# Side-chain swaps in a minibinder against a nucleotidyl transferase domain

## The starting design

The starting design was an 85-residue minibinder, modelled with its β-strands lying against a helix of the target. That target was a polymerase nucleotidyl transferase domain-containing protein from the Bacteria candidate phyla.

Target sequence: MVRNCTEDREMDNTKNIDKSVLAKAKKYRKLLEENGVKISAFYLFGSQAQGTAKPGSDIDIGVVSSDFTKDRITEAVKLDLLGDKIDSAIEPHPFSPEEFKDKYYLLAQEVSKTGIKV

Starting binder sequence: QKYYLAVKFVEDPNGNIQLIVIIFYDENGREIDIIRIKPDTPKSTLERYLKTLKKAIEKAPEEYKEDIKKAKKALDILKELIKQQ

Folding the sequences together gives this model.
Amino acid sequence: MVRNCTEDREMDNTKNIDKSVLAKAKKYRKLLEENGVKISAFYLFGSQAQGTAKPGSDIDIGVVSSDFTKDRITEAVKLDLLGDKIDSAIEPHPFSPEEFKDKYYLLAQEVSKTGIKV
Amino acid sequence: QKYYLAVKFVEDPNGNIQLIVIIFYDENGREIDIIRIKPDTPKSTLERYLKTLKKAIEKAPEEYKEDIKKAKKALDILKELIKQQ
């Protein structure tokens, strides 16, 4: 088997997502990589991923990288300033891989359970 | 180190506020909320942030005095942005 059914179903559900939002998320991932962020996982989550977004809704992005330490505020600022070059509605949330696996980190669990991999 | 909140101010080359980031933490240092204040943030969003930030300042433990000072500065800027819209 080349692909598992769960991953295929999640990718197929991206059709419910605003195409322009998804395109911006992909451009944002590329911009982060060009700026030296080693991304191990990248998620669109929140209202955009759930199909409940309204005009003016934020574009919530989860970024998992081994480059991220526990200096969350500095990491968030770097990601935010890069996101503004694409769309000021982008709201990034950085995680280390260790933080992303933490079962008691409710935000990380929300992103992993309900987010769409980009 | 664990914070009740952390605040960072970013200015553009002209010295004007470009971005204020405020992260709120639980007792174990996990992010529970984040506020991003920008010149183009919609008024309704700024008003929501105002309520959140006032509440956090009001309930802040004394050990976070320096972070609260920064939060109060952010509150003043937030009020000014709301007033300008």

The binder's first two strands presented K8, V10, Q18, L19, V21 and I23 to the target's helix, mainly to its hydrophobic I73, V77 and L81. Nearby, the binder's R36, K38 and D40 met a polar region formed by the target's D80, D84, S88 and E91. Elsewhere, a binder loop carrying R30 and E31 reached the target's H93, D102, Y104, Y105 and L107.

All structures, and the effect of every swap, were computed rather than measured. Each design was built on the best one so far, called the current lead, and compared with it.

## Design 1: K38→R

With K38→R, the binder was predicted to hold the target less firmly. The loop lysine had formed salt bridges with the target's D80 and D84 and a hydrogen bond to the backbone of S88. Arginine kept D80 and reached E91, but let go of D84 and S88. The charge was unchanged, which suggested that lysine's compact amino group fitted this site better than a broad guanidinium group. The starting design remained the lead.

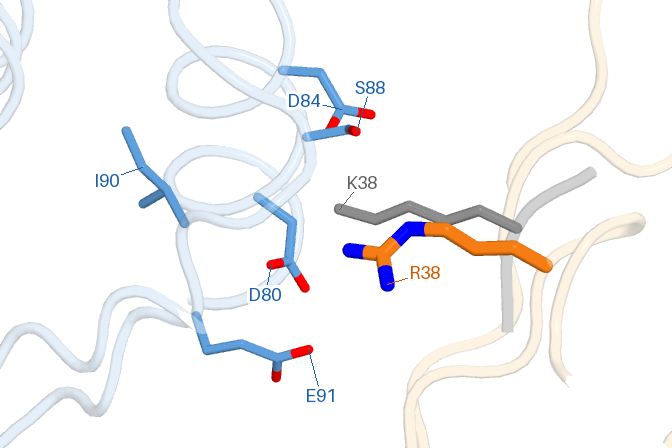
K38→R near the target's D80, D84, S88 and E91, with the old side chain in gray, the new one in orange and target residues in blue. Only one of the repeated predictions is pictured each time, with dashes for its possible hydrogen bonds; the text goes by what most predictions agree on, which may be fewer bonds.

## Design 2: K8→A

The binder with K8→A was predicted to outbind the current lead. On the first strand, lysine had lain against the target's I73 and V77, whereas alanine touched only I73. The binder's E31 also lost contact with the target's L107, so added contact could not explain the gain. Possibly it helped to remove a flexible, charged side chain from a hydrophobic surface, where its amino group would be less well solvated. A8 was carried forward.

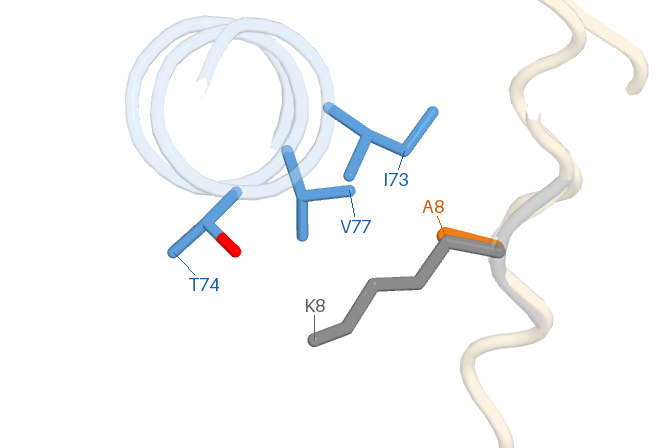
K8→A beside the target's I73, T74 and V77.

## Design 3: R30→Y

In the prediction, the R30→Y variant engaged the target more strongly than the current lead did. The loop arginine had made a salt bridge with the target's D102 and rested against Y104 and Y105. Tyrosine hydrogen-bonded to D102 instead, and lay against E99, D102 and Y105. The binder's E31 regained the target's L107, while its Q18 left L81. A rigid ring with a hydroxyl group plausibly suited this mixed aromatic and acidic patch. Y30 joined A8 in the lead.

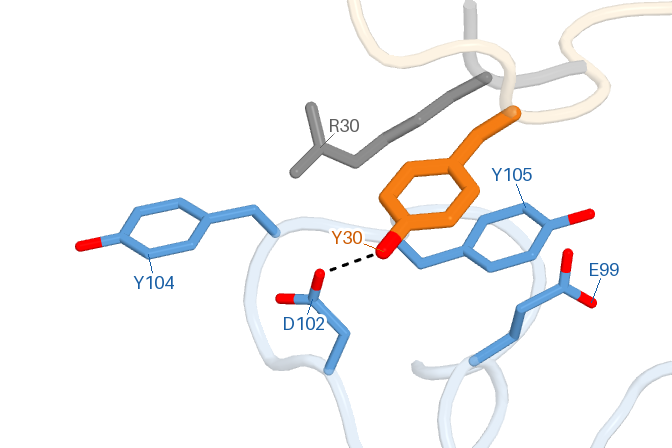
R30→Y among the target's E99, D102, Y104 and Y105.

## Design 4: K38→R

With K38→R on this new background, the modelled binder held the target less firmly. Lysine had paired with the target's D84 and bonded to the S88 backbone. Arginine formed salt bridges with D80 as well as D84, but lost the backbone bond. The hydrogen bonds from the binder's D40 to the target's S88, and from its E31 to the target's Y105, also disappeared. Extra charge pairing apparently did not make up for these losses, and K38 stayed.

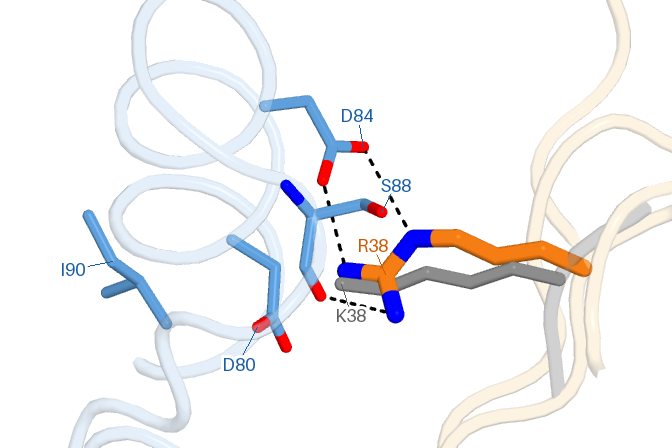
K38→R beside the target's D80, D84, S88 and I90.

## Design 5: V21→L

The binder with V21→L roughly matched the current lead in predicted binding. Valine on the second strand already touched the target's I73 and V77, and the longer leucine added A76. The binder's Q18 and L19 picked up contacts along the same target helix, while its R36 drew away from the target's P92. There seemed to be room for a larger hydrophobic residue but no clear reward, so the lead kept V21.

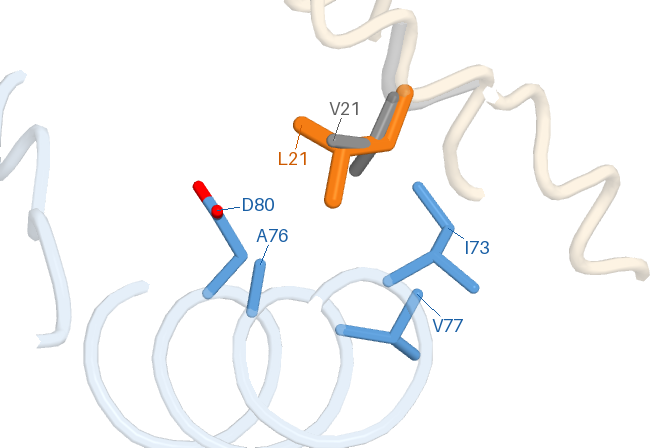
V21→L facing the target's I73, A76, V77 and D80.

## Design 6: N28→R/I34→M

The N28→R/I34→M variant was computed to engage the target more strongly than the current lead did. In the binder's loop, N28 had made no lasting contact, whereas arginine reached the target's Y104. On the third strand, I34 had only grazed the target's H93, whereas methionine settled against A76. Arginine can lie along an aromatic ring, and unbranched methionine can bend into spaces that isoleucine cannot. Either swap, or both, might have supplied the gain, and the pair was carried forward.

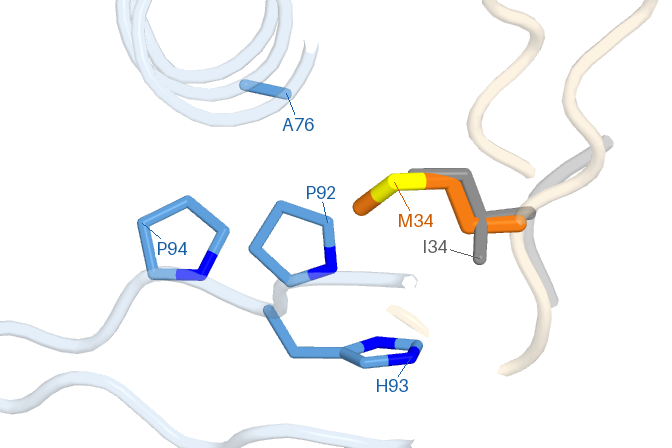
I34→M near the target's A76, P92, H93 and P94.

## Design 7: E63→K

With E63→K, the binder was expected to hold the target about as firmly as before. Neither side chain at this loop position made steady contact with the target, which probably explained why even a charge reversal mattered so little. The lead was unchanged.

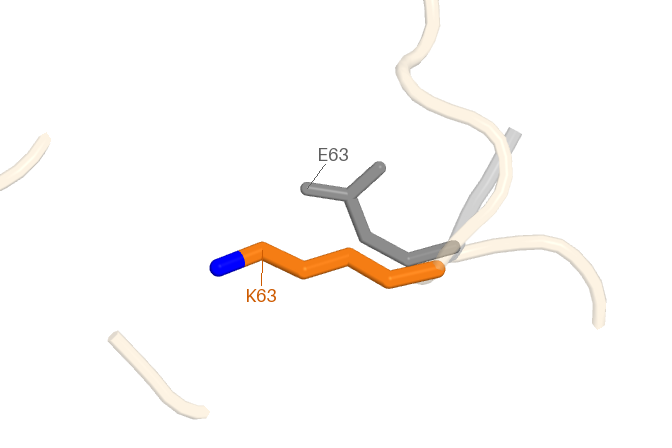
E63→K, with no target residue close enough to be drawn.

## Design 8: R36→W

The binder with R36→W underperformed the current lead in the prediction. From the third strand, arginine had formed salt bridges with the target's D80 and E91 and a hydrogen bond to the P92 backbone. Tryptophan lay against those residues and A76, but made none of the polar bonds.

Its neighbors shifted too. The binder's V10 and L19 lost the target's L81, although L19 gained V77, and the binder's M34 moved from the target's A76 to H93. The bulky ring may have disturbed the surrounding fit while leaving the lost bonds uncompensated. R36 was retained.

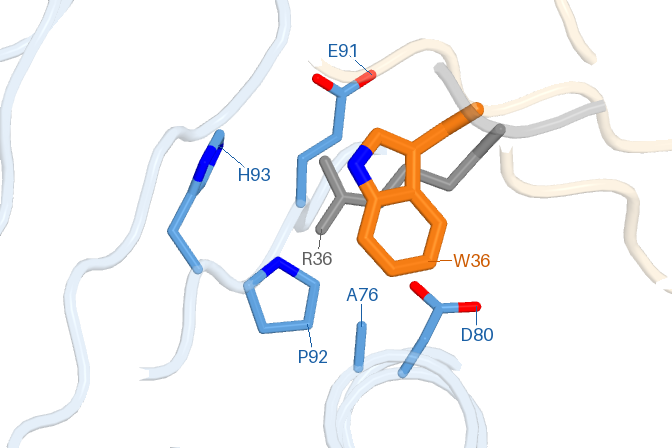
R36→W among the target's A76, D80, E91, P92 and H93.

## Design 9: K38→R

The K38→R variant of the updated binder was predicted to engage the target less strongly than the current lead did. Arginine preserved lysine's salt bridges with the target's D80 and D84, but not its close fit against D84 or its bond to the S88 backbone. The binder's D40 lost its bond to S88 as well. That backbone bond had vanished on every background given arginine, suggesting that the position of the charged group mattered here. The lead kept its lysine.

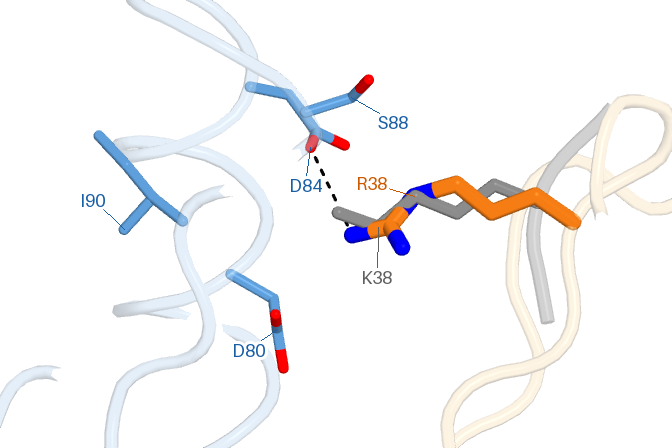
K38→R next to the target's D80, D84, S88 and I90.

## Design 10: K69→E

With K69→E, the modelled binder held the target about as firmly as the current lead. This position on the binder's second helix had no sustained contact with the target before or after. The result gave no sign that making the binder more negative away from the interface helped, and the swap was not kept.

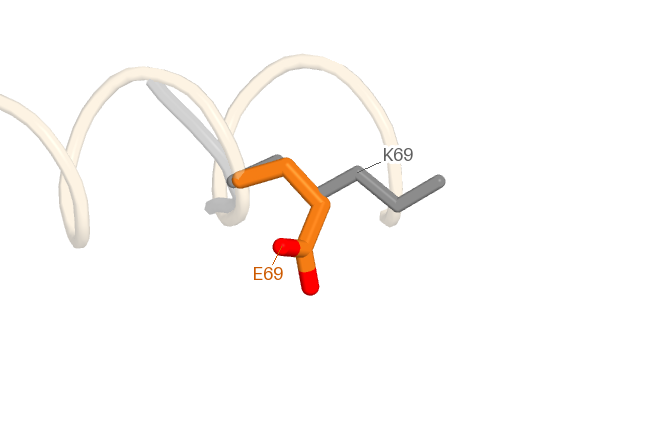
K69→E, with no target residue near enough to appear.

## Design 11: V21→L/I22→V

The binder with V21→L/I22→V was predicted to underperform the current lead. Leucine again added the target's A76 to the I73 and V77 that valine touched. The adjacent strand position, 22, had no steady target contact as either isoleucine or valine, so the contacts did not explain the decline.

Since V21→L alone had been neutral, the shorter residue at 22 may have weakened the binder's internal packing. However, the lead had since acquired M34, which also touched the target's A76, so leucine could not be ruled out. Neither swap was kept.

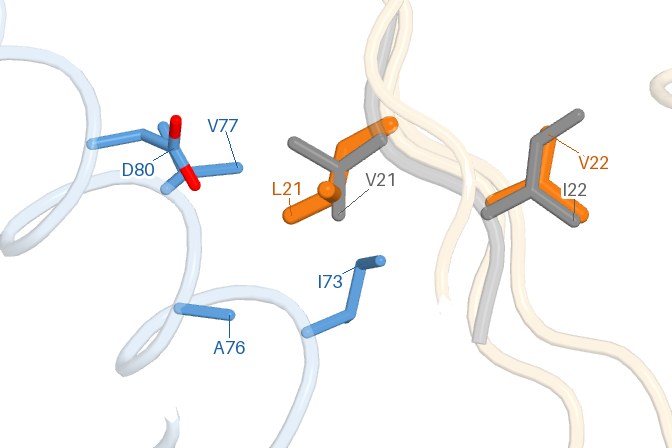
The V21→L/I22→V swaps, shown with the target's I73, A76, V77 and D80.

## Design 12: A6→V

The A6→V variant engaged the target about as strongly as the current lead did, according to the prediction. Alanine on the first strand touched the target's I73, and valine did the same. The added bulk found no new partner, and A6 stayed.

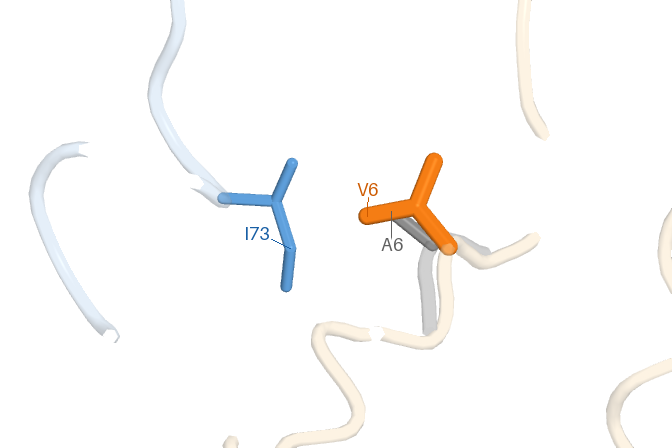
A6→V beside the target's I73.

## Design 13: R36→F

With R36→F, the binder was computed to hold the target about as firmly as before. Phenylalanine rested against the target's D80, E91 and P92 without arginine's salt bridges or backbone bond. The binder's Y49 gained a hydrogen bond to the target's E91, and its L19 and E31 gained contacts with the target's V77 and Y105, respectively. The binder's V10 lost the target's L81.

Arginine's polar bonds were therefore not indispensable in the model. Unlike tryptophan, the smaller ring left the binder's L19 on the target's L81 and its M34 on A76. That, together with the new hydrogen bond, may explain the difference. With no clear gain, the lead kept R36.

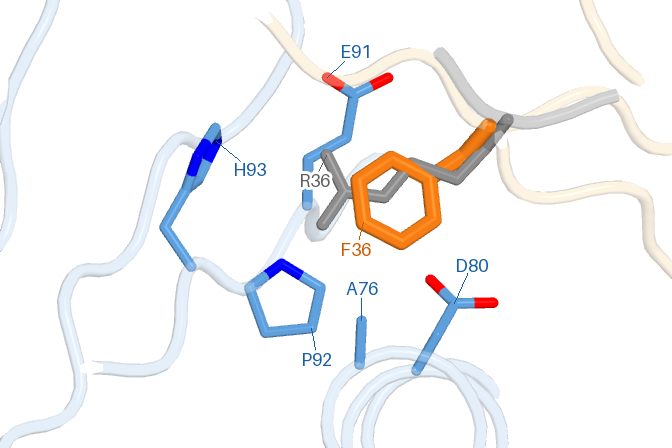
R36→F among the target's A76, D80, E91, P92 and H93.

## Design 14: Q18→M/E31→W

The binder with Q18→M/E31→W fell far short of the current lead in predicted binding. On the second strand, Q18 had touched the target's L81, but methionine made no lasting contact. In the loop, E31 had hydrogen-bonded to the target's H93, made a backbone hydrogen bond with Y105 and touched L107. Tryptophan spread across R72, A76, H93, P94 and L107 but lost those bonds.

The binder's V10, M34 and R36 also lost their respective contacts with the target's L81, A76 and D80, and the latter two found other partners. A large ring may have forced a poorer fit, although this design could not separate the two swaps. Both were discarded.

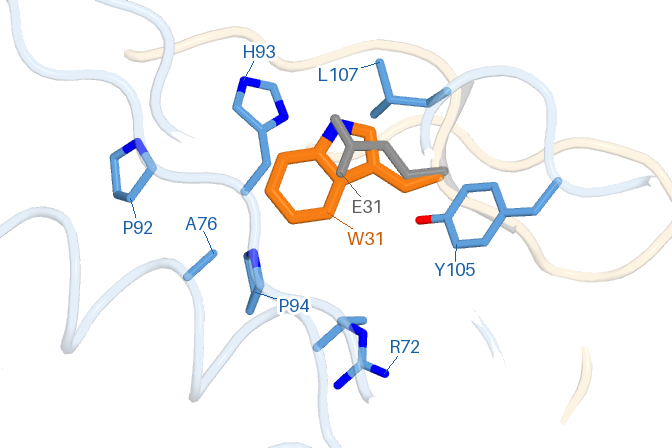
E31→W among the target's R72, A76, H93, P94, Y105 and L107.

## Design 15: Y30→S

The Y30→S variant was expected to engage the target less strongly than the current lead did. In the lead, the loop tyrosine hydrogen-bonded to the target's D102 and lay against D102, Y104 and Y105. Serine touched only Y105, and a new salt bridge from the binder's R28 to the target's D102 did not make up the difference. Serine had a hydroxyl group too, but apparently lacked the ring's reach and surface. Y30 stayed.

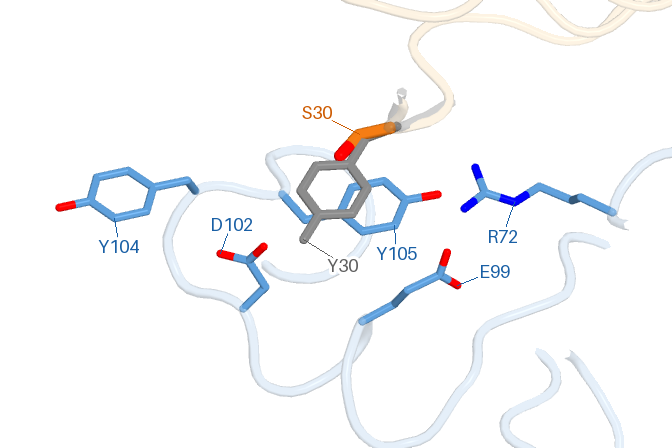
Y30→S near the target's E99, D102, Y104 and Y105.

## Design 16: E31→L

With E31→L, the binder was predicted to hold the target far less firmly. Leucine kept the backbone hydrogen bond with the target's Y105 and nestled against Y105 and L107, but its side chain could not bond to H93. The binder's R28 and Y30 both lost the target's Y104, although its G29 gained a backbone bond with the target's R72.

Both replacements for E31 had lost the H93 bond, and this one came without a second swap. The glutamate therefore seemed to anchor the loop in a way that hydrophobic contact could not, and it was retained.

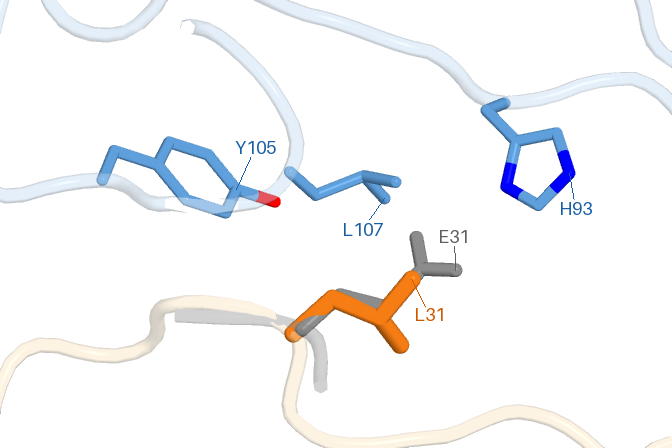
E31→L beside the target's H93, Y105 and L107.

## Design 17: R28→K

The binder with R28→K roughly matched the current lead in the prediction. Lysine lay against the target's Y104 as arginine had, suggesting that either long, basic side chain could serve at this loop position. The lead kept R28.

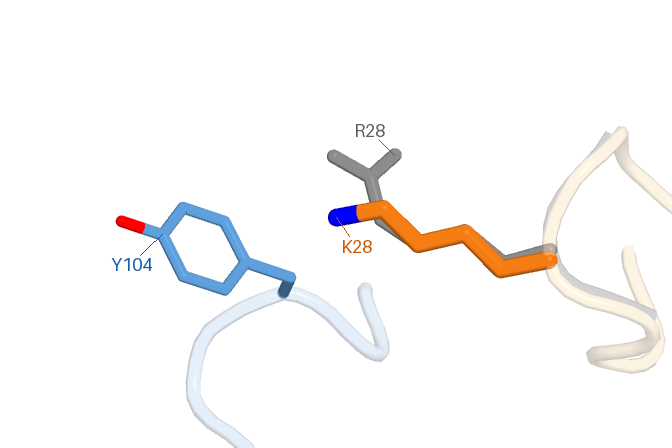
R28→K next to the target's Y104.

## The final design

The best binder was design 6, which carried K8→A/N28→R/R30→Y/I34→M. It was predicted to bind far better than the starting design, and its interface was modelled with confidence.

Final binder sequence: QKYYLAVAFVEDPNGNIQLIVIIFYDERGYEIDMIRIKPDTPKSTLERYLKTLKKAIEKAPEEYKEDIKKAKKALDILKELIKQQ

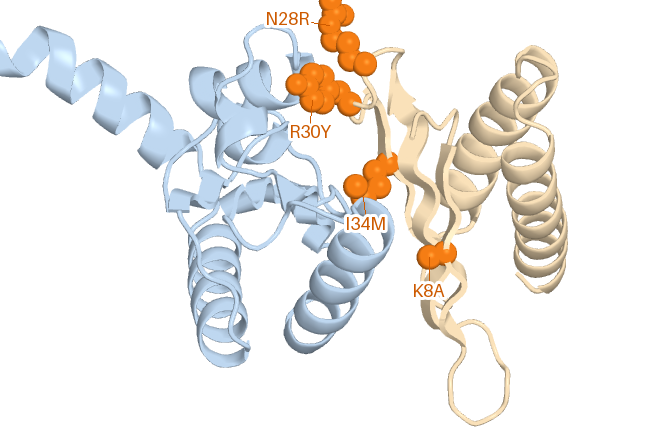
The whole final complex, with the target in pale blue, the binder in pale orange and the side chains that differ from the start as orange spheres.

## What this target wants from a binder

Along the target's I73, V77 and L81, the predictions favored a largely hydrophobic strand surface, supplied by binder positions 6, 8, 10, 19, 21 and 23. Alanine was preferred to lysine at 8, and extra bulk at 6 or 21 brought no gain.

In the binder's loop, they favored glutamate at 31 to bond with the target's H93, and tyrosine at 30 to meet its D102, Y104 and Y105. Arginine at 28 and methionine at 34, touching the target's Y104 and A76, helped as a pair, and lysine served about as well at 28.

At the acidic region, they favored lysine at binder position 38, bridging the target's D80 and D84 and bonding to S88 alongside the binder's D40. Position 36 accepted arginine or phenylalanine against the target's D80, E91 and P92.

The predictions argued most strongly against hydrophobic replacements at binder position 31, and also against arginine at 38, tryptophan at 36 and serine at 30. Reversing charges away from the interface, at 63 or 69, offered no predicted benefit.